The starting design is an 81-residue minibinder that rests its second and third helices, and the loop between them, against a tetratricopeptide repeat-containing protein from Desulfovibrionaceae. All structures and changes in binding here come from computation, not measurement.

Target sequence: MCKLGKAWELNREGMQACNNGDFRKAEDNLKAAIGMSQCKSKKIHRATLHNNLAVVLQMSGKVDEAVHAYDLAIGFLNPDHKGQAALIERFESKRDALKQKLAA

Starting binder: SKEEEGKKLLEDFEKFLKEQAGSDKKSKEAKKYYKKFVKGLIIDFKEGFISLEEAKELIEAVKEELEEELKEIKEALEKAS

Here is the predicted structure of the unmutated complex.
Amino acid sequence: MCKLGKAWELNREGMQACNNGDFRKAEDNLKAAIGMSQCKSKKIHRATLHNNLAVVLQMSGKVDEAVHAYDLAIGFLNPDHKGQAALIERFESKRDALKQKLAA
Amino acid sequence: SKEEEGKKLLEDFEKFLKEQAGSDKKSKEAKKYYKKFVKGLIIDFKEGFISLEEAKELIEAVKEELEEELKEIKEALEKAS
């Protein structure tokens, strides 16, 4: 069993740090949470951690890394399920908007 | 309001949980885990990290994953009997 409870606690602390403007702490906590969530199951939890990391990276100006994090989040989702397909499109839209800012 | 929308999201998920089969220990633990997870998603929505539509999409994906997990638990219990 992976440590999803502790991973979620680290995620909450990371997002709180992001809200306070401490992007270094936010990034460190989210990467730690991802490391503690290496389960075969719980793919929506894992996708959510990468999406949150992407948000923090975007807010701290690390746009290339944010694009990569959105790609990793997408990789956990199954397009054969309607809800997950919609979520893939959402994450792709956010990723592509960042890519357009890089090209401009 | 974000507070009202968050309350509606949680109420909808709690209704979904009541509709799900599985009264065994593993099924109850899975439901408890995902309720806690959904509460966290609602916090992210209220704090502006995800939109209302994104929160709805995440919760729908959670419902799909929980349904699959509960089905696997049921099948494992049937094989053990």
């Amino acid at each position: 069993m992976c440590k999803l409870g502790k991973a979620w606690e680290l995620n909450r602390e990371g997002m709180q740090a992001c809200n306070n403007g401490d992007f270094r702490k936010a990034e460190d906590n989210l990467k730690a949470a991802i490391g503690m969530s290496q389960c075969k199951s719980k793919k929506i939890h894992r996708a959510t951690l990468h999406n949150n990391l992407a948000v923090v990276l975007q807010m701290s100006g690390k746009v290339d890394e944010a694009v990569h994090a959105y790609d990793l989040a997408i990789g956990f989702l199954n397009p054969d399920h309607k809800g997950q397909a919609a979520l893939i499109e959402r994450f792709e839209s956010k990723r592509d908007a960042l890519k357009q800012k890089l090209a401009a | 309001s974000k507070e009202e929308e968050g309350k509606k999201l949680l109420e909808d998920f709690e209704k979904f949980l009541k509709e799900q089969a599985g009264s065994d220990k593993k099924s109850k633990e899975a439901k408890k885990y995902y309720k806690k997870f959904v509460k966290g998603l609602i916090i992210d929505f209220k704090e502006g990290f995800i939109s209302l539509e994104e929160a709805k999409e995440l919760i729908e994906a959670v419902k799909e994953e929980l349904e699959e997990e509960l089905k696997e638990i049921k099948e494992a219990l049937e094989k053990a009997s």

Binder helix 2 lies along the target's Leu4, Trp8, Arg12 and His45, and the loop reaches target Met15. Helix 3, rich in glutamate, runs past the target's Lys42 to Ile44 and His81 to Lys94. This design is the first baseline, and a variant replaces the baseline only if it is predicted to do better.

## Positions 44, 47 and 57

Problem: My colleague expects Asp44 to Gln, Glu47 to Asp and Glu57 to Asp to weaken binding. Does the prediction agree?

Solution: No, predicted binding is stronger, and this variant becomes the baseline. In helix 2, Gln44 gives up a salt bridge to target Arg12, keeps its hydrogen bond to Asn52, and adds one to Asn11 while resting against Trp8. Asp47 takes over the Arg12 bridge. In helix 3, Asp57 stays paired with target Arg90 and also meets Leu87. Reaching new partners while keeping both arginines paired may explain the gain.

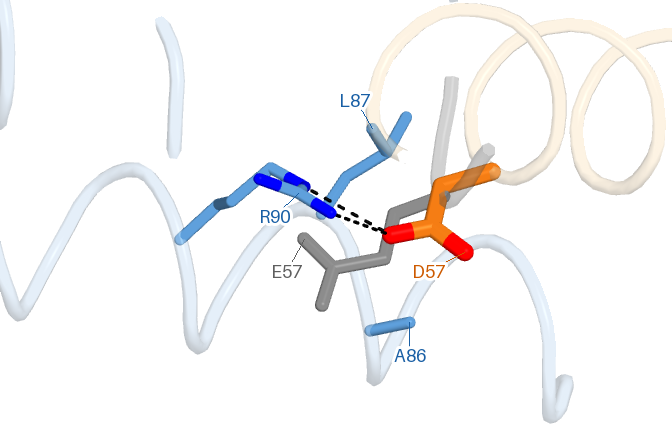
Glu57 to Asp beside target Ala86, Leu87 and Arg90, with the old side chain gray, the new one orange and target residues blue. Throughout, dashed lines are the polar contacts of just the one model drawn; the discussion ignores those that don't recur across predictions.

## Positions 49, 60 and 64

Problem: Should I expect Phe49 to Met, Glu60 to Gln and Glu64 to Tyr to leave binding intact, or change it?

Solution: Expect a large change for the worse. Met49 still reaches target Met15 and Asn19, but Gln60 loses touch with target Gly83. Tyr64 lies against the target without Glu64's hydrogen bonds to the backbone of Lys82, Gly83 and Gln84. A carboxylate suits exposed backbone NH groups, so that loss is a plausible cause.

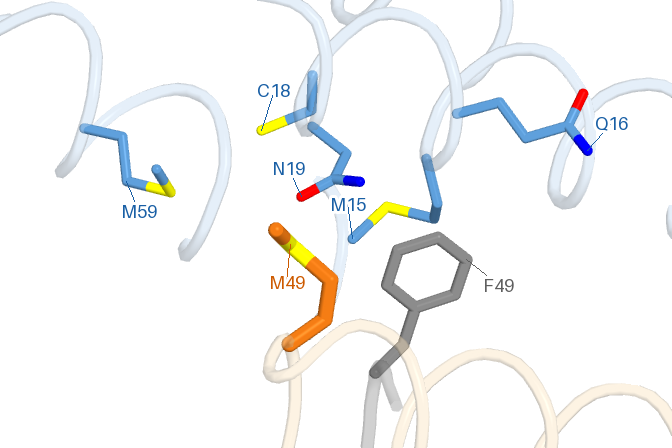
Phe49 to Met near target Met15, Gln16, Cys18 and Asn19.

## Positions 49, 61 and 62

Problem: Is the variant with Phe49 to Ala, Ala61 to Gly and Val62 to Ile predicted to hold on more tightly?

Solution: Seemingly not; its modelled grip loosens sharply. Ala49 loses the loop's contacts. Ala61 sat against target Ile44 and Gln84, whereas Gly61 only grazes Ile44, which Ile62 still touches. Glycine removes a methyl group and tends to destabilize helices, either of which could contribute.

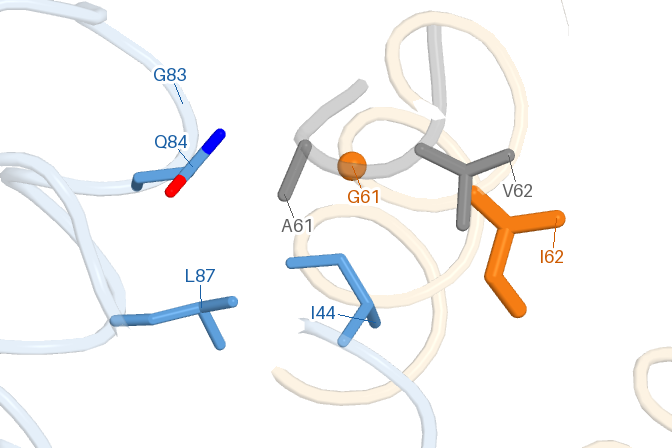
Ala61 to Gly and Val62 to Ile near target Ile44, Gln84 and Leu87.

## Positions 41, 61 and 65

Problem: Is predicted binding worse or better with Leu41 to Lys, Ala61 to Lys and Glu65 to Arg?

Solution: Far worse, and the variant cannot be reliably placed on the target. In the baseline, Leu41 touches target Trp8, Ala61 meets Ile44, and Glu65 hydrogen bonds to the backbone of Lys43 and Ile44. Long, positive side chains probably suit neither the nonpolar spots nor the lysine-rich one.

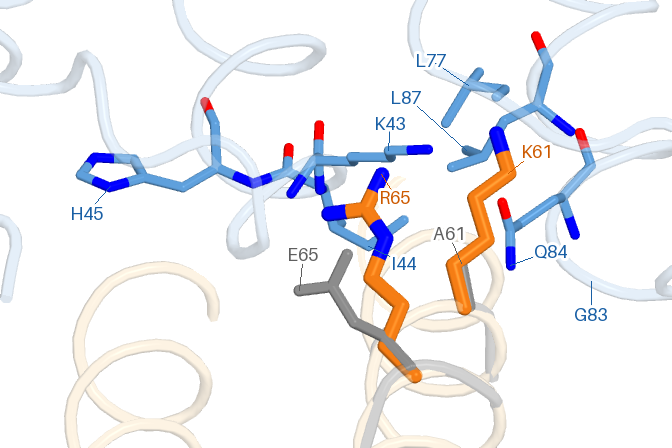
Glu65 to Arg and Ala61 to Lys, laid onto the baseline's pose, near target Lys43, Ile44 and Gln84.

## Positions 36, 37 and 69

Problem: A colleague predicts poorer binding with Lys36 to Phe, Phe37 to Tyr and Glu69 to Gln. Is that borne out?

Solution: No, computed binding is comparable, so the baseline stays. Phe36 keeps target Leu4 and adds Gly5. Tyr37 loses target Ile44 but hydrogen bonds to Thr48. Gln69 trades a salt bridge with target Lys42 for a hydrogen bond to Ser41's backbone, suggesting that this bridge is replaceable.

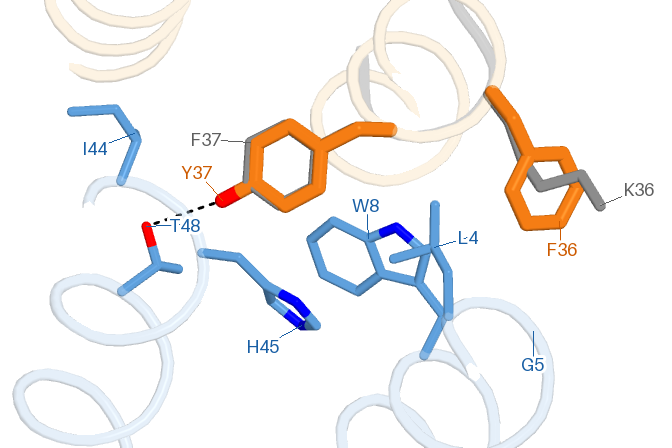
Phe37 to Tyr and Lys36 to Phe near target Leu4, Gly5, Trp8 and Thr48.

## Positions 34, 49 and 65

Problem: Should I expect Tyr34 to Glu, Phe49 to Leu and Glu65 to Tyr to alter binding?

Solution: Yes, the prediction is much worse. Glu34 gains a salt bridge to target Lys42 and a hydrogen bond to His45, while Leu49 keeps Met15 but loses Gln16 and Asn19. Tyr65 hydrogen bonds to target Lys42 instead of the backbone of Lys43 and Ile44. Those backbone bonds may matter more than the new contacts.

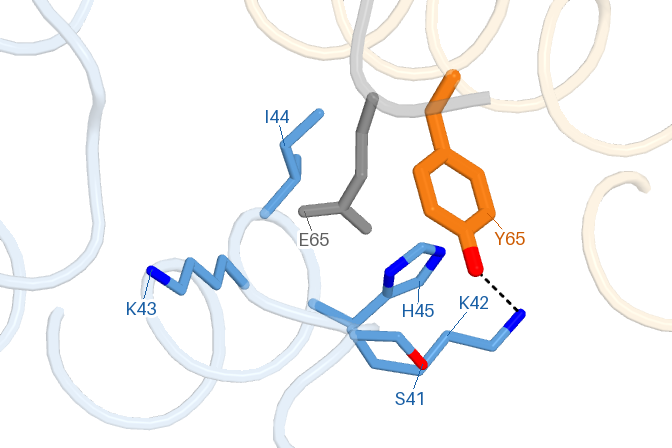
Glu65 to Tyr near target Lys42, Lys43, Ile44 and His45.

## Positions 49, 54 and 65

Problem: Do Phe49 to Arg, Glu54 to Tyr and Glu65 to Asp tighten the predicted hold?

Solution: Seemingly not; the modelled grip stays similar. Arg49 finds no lasting partner, so Phe49's contacts appear dispensable in this combination. Tyr54 exchanges a salt bridge with target Lys94 for contact with Leu87 and Phe91. Asp65 keeps a carboxylate and the hydrogen bond to target Lys43's backbone, perhaps preserving what this site needs.

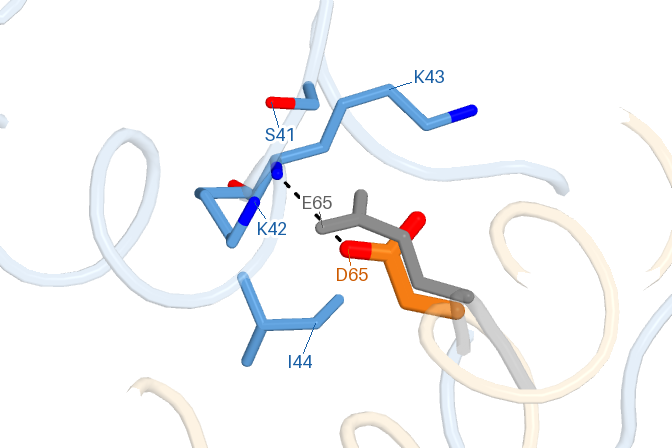
Glu65 to Asp near target Lys42, Lys43 and Ile44.

## Positions 33, 37 and 68

Problem: Is computed binding worse or better with Tyr33 to Phe, Phe37 to Leu and Glu68 to Asp?

Solution: Better, and these mutations join the baseline. Phe33 loses the hydrogen bond to target His45 but stays against Leu4 and Lys42. Leu37 gives up target Ile44 while still covering Leu4, Trp8 and His45. Asp68 hydrogen bonds to target His81, where the previous baseline's Glu68 had no steady partner. That bond may help, though no mutation is tested alone.

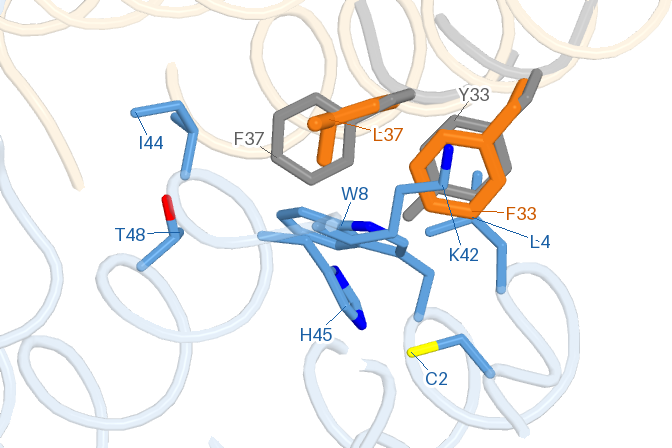
Phe37 to Leu and Tyr33 to Phe near target Leu4, Trp8, Lys42 and His45.

## Positions 57, 58 and 61

Problem: Will Asp57 to Trp, Leu58 to Glu and Ala61 to Tyr lower predicted binding, as my colleague thinks?

Solution: Yes, greatly, and no trustworthy binding arrangement emerges. All three original residues touch target Leu87, and Asp57 also pairs with Arg90. The mutations remove that acid, put a charge by a nonpolar surface, and probably crowd the space around position 61.

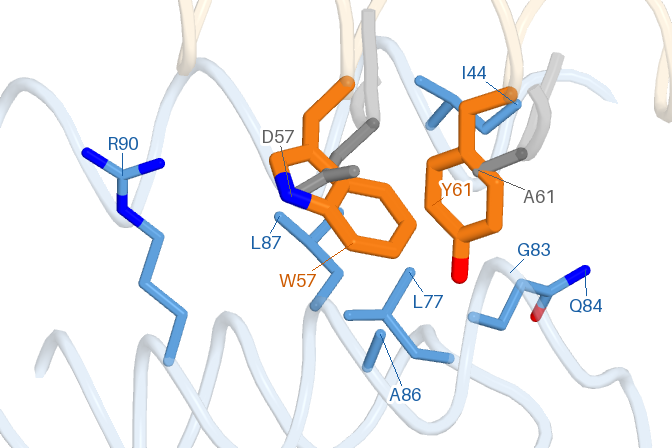
Ala61 to Tyr and Asp57 to Trp near target Ile44, Gln84, Leu87 and Arg90.

## Positions 43, 44 and 57

Problem: Should I expect binding to stay intact with Ile43 to Gln, Gln44 to Phe and Asp57 to Asn?

Solution: No, it is predicted to weaken. Gln43 loses contact with target Arg12. Phe44 spreads over target Trp8, Asn11, Arg12 and Met15 but cannot make Gln44's hydrogen bonds. Neutral Asn57 drops the bridge to target Arg90, which binder Glu53 picks up. Broader contact apparently does not repay these losses.

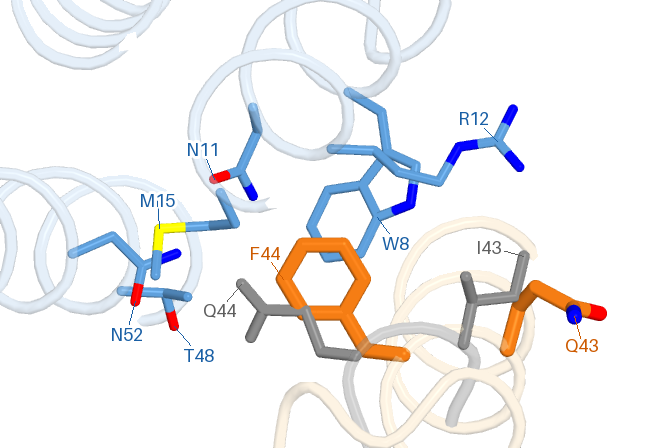
Gln44 to Phe and Ile43 to Gln near target Trp8, Asn11, Arg12 and Asn52.

## Positions 40, 58 and 65

Problem: Is a firmer grip predicted with Gly40 to Leu, Leu58 to Met and Glu65 to Trp?

Solution: Seemingly not; the computed hold is far looser. Leu40 settles against target Trp8, Met58 adds Phe91, and Trp65 reaches Leu77 and Gln84. Yet the hydrogen bonds to the backbone of target Lys43 and Ile44 vanish, again pointing to a need for acid at binder position 65.

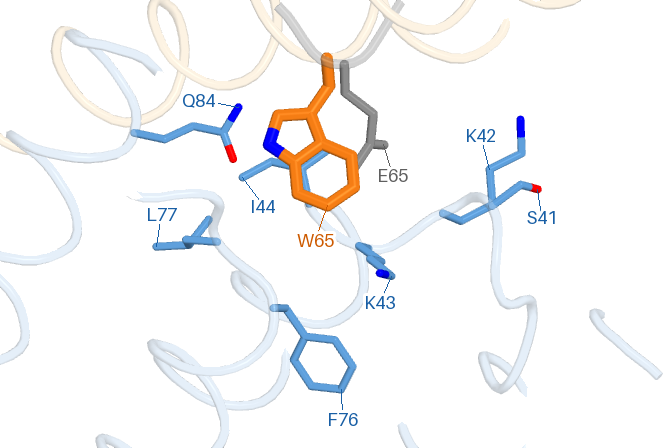
Glu65 to Trp near target Lys43, Ile44, Leu77 and Gln84.

## Positions 37, 58 and 60

Problem: Do Leu37 to Gln, Leu58 to Val and Glu60 to Tyr make predicted binding worse or better?

Solution: Much worse. Gln37 keeps target His45 but loses Leu4 and Trp8. Val58 still touches target Leu87, and Tyr60 adds Lys82 to its Gly83 contact. Less cover on the nonpolar patch or the loss of an acid could contribute, but the contacts do not single out a cause.

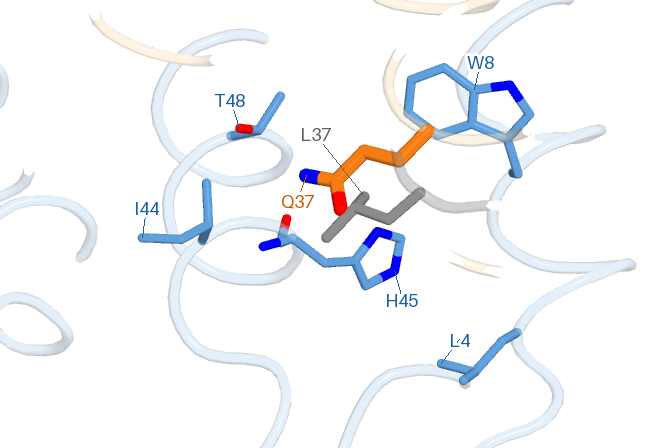
Leu37 to Gln near target Leu4, Trp8 and His45.

## Positions 33, 37 and 49

Problem: My colleague expects weaker binding from Phe33 to Trp, Leu37 to Asn and Phe49 to Tyr. What is your opinion?

Solution: Predicted binding is comparable. Asn37 only brushes target Leu4, Trp8 and His45, and Tyr49 keeps just Met15. The larger Trp33 extends to target His45 and may compensate. Binder position 37 can apparently be polar in some settings.

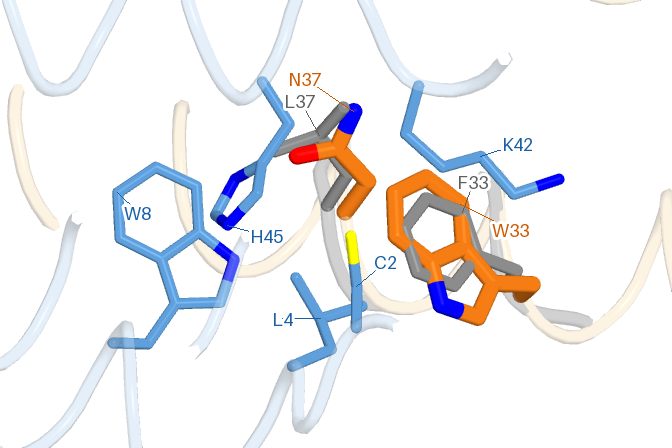
Phe33 to Trp and Leu37 to Asn near target Leu4, Trp8, Lys42 and His45.

## Positions 36, 49 and 65

Problem: Should I expect Lys36 to Glu, Phe49 to Leu and Glu65 to Leu to preserve binding or change it?

Solution: Expect it to be far worse, with no dependable model of the complex. The mutations reverse the charge beside target Leu4, shrink the side chain by Met15, and remove the carboxylate at Lys43 and Ile44. The last is a likely culprit, since leucine's side chain cannot accept hydrogen bonds.

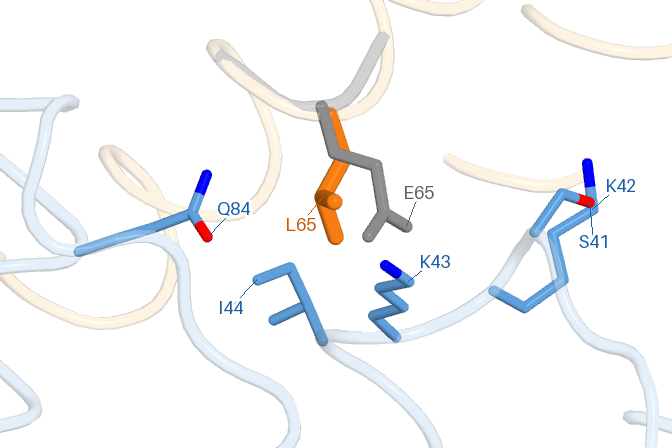
Glu65 to Leu, laid onto the baseline's pose, near target Lys42, Lys43 and Ile44.

## Positions 37, 58 and 68

Problem: Does the variant with Leu37 to Phe, Leu58 to Val and Asp68 to Tyr hold on more tightly in the model?

Solution: Seemingly not; the predicted grip is about the same. Phe37 covers the same target residues as leucine and adds a backbone hydrogen bond to Trp8. Tyr68 leans on target His81 instead of hydrogen bonding to it. Val58 keeps target Leu87, so it probably did not cause the earlier drop alone.

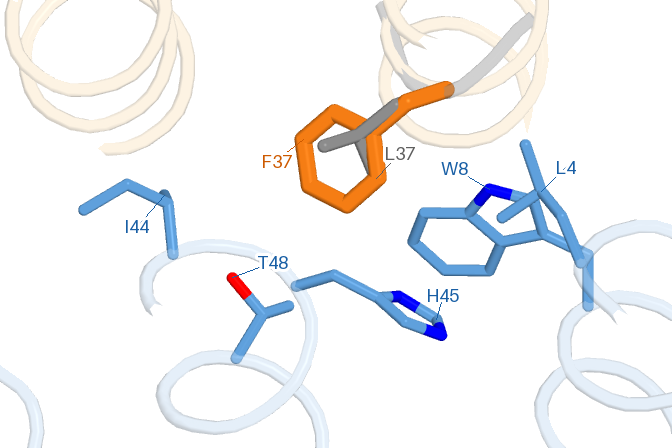
Leu37 to Phe near target Leu4, Trp8 and His45.

## Positions 37, 40 and 43

Problem: Is modelled binding worse or better with Leu37 to Ser, Gly40 to Glu and Ile43 to Asp?

Solution: Worse. Glu40 gains a salt bridge to target Arg12 and touches Trp8, but Asp43 loses Arg12 and Ser37 merely skims Trp8. Binder Leu41 and Gln44 also leave that ring. The new charge pair seems insufficient to offset the lost packing.

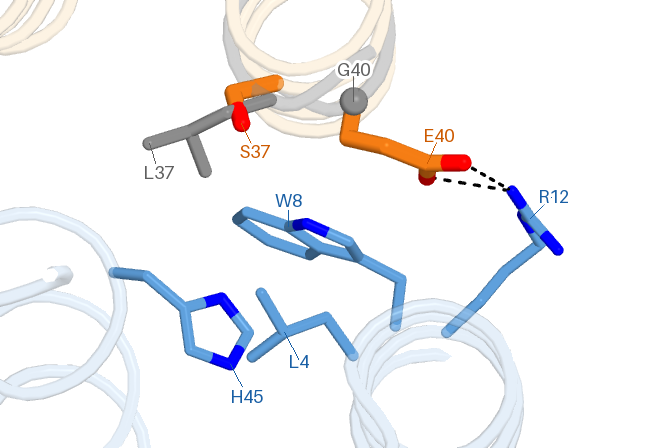
Leu37 to Ser and Gly40 to Glu near target Leu4, Trp8 and Arg12.

## Positions 37, 64 and 65

Problem: Is it true that Leu37 to Arg, Glu64 to Gln and Glu65 to Trp are predicted to bind more poorly than the baseline?

Solution: Yes, by a wide margin, and the variant's placement is uncertain. Arg37 puts a charge where leucine met target Leu4 and Trp8. The other mutations remove the carboxylates that gripped the target's backbone, which plausibly leaves helix 3 unanchored.

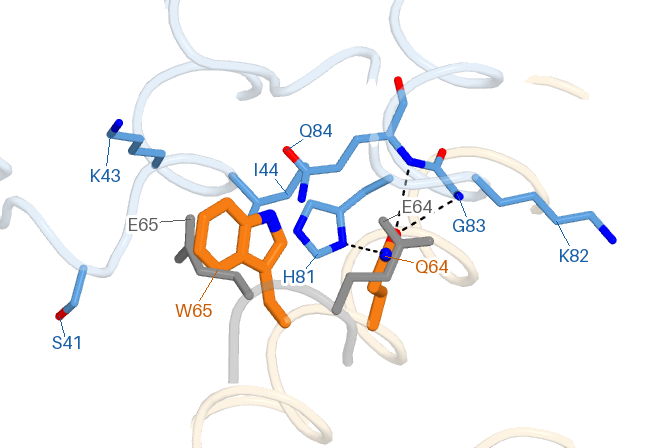
Glu65 to Trp and Glu64 to Gln near target Lys43, Ile44, Gly83 and Gln84.

## What this target wants

The best design, with a confidently predicted interface, carries Tyr33 to Phe, Phe37 to Leu, Asp44 to Gln, Glu47 to Asp, Glu57 to Asp and Glu68 to Asp.

Final binder: SKEEEGKKLLEDFEKFLKEQAGSDKKSKEAKKFYKKLVKGLIIQFKDGFISLEEAKDLIEAVKEELEDELKEIKEALEKAS

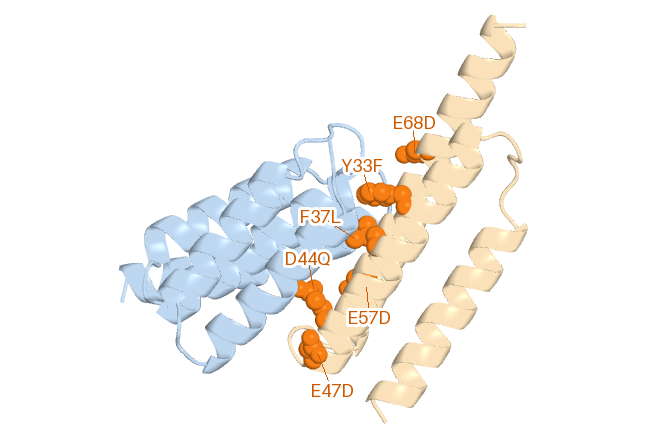
The final complex, with the target pale blue, the binder pale orange and the side chains that differ from the start as orange spheres.

Because mutations came in groups, each position's role is an inference. The predictions most clearly favor acids on binder helix 3: Glu64 against the backbone of target Lys82 to Gln84, and Glu65, or possibly Asp, against that of Lys43 and Ile44. They also favor keeping Glu60, a small Ala61 by target Ile44, and a nonpolar residue at 58 by target Leu87, with Asp57 and Asp47 pairing with the target's Arg90 and Arg12.

On binder helix 2, they favor an aromatic at 33, Leu or an aromatic at 37 and Leu41 over the target's Leu4 and Trp8, Ile43 against Arg12, and Gln44 bonding to Asn11 and Asn52. Binder positions 54, 68 and 69 appear more forgiving, while 49 gives mixed results.

The predictions argue against glycine or long side chains at binder position 61, new positive charges at 37, 41 or 65, and above all trading the backbone-binding acids for nonpolar bulk, even when it touches more of the target.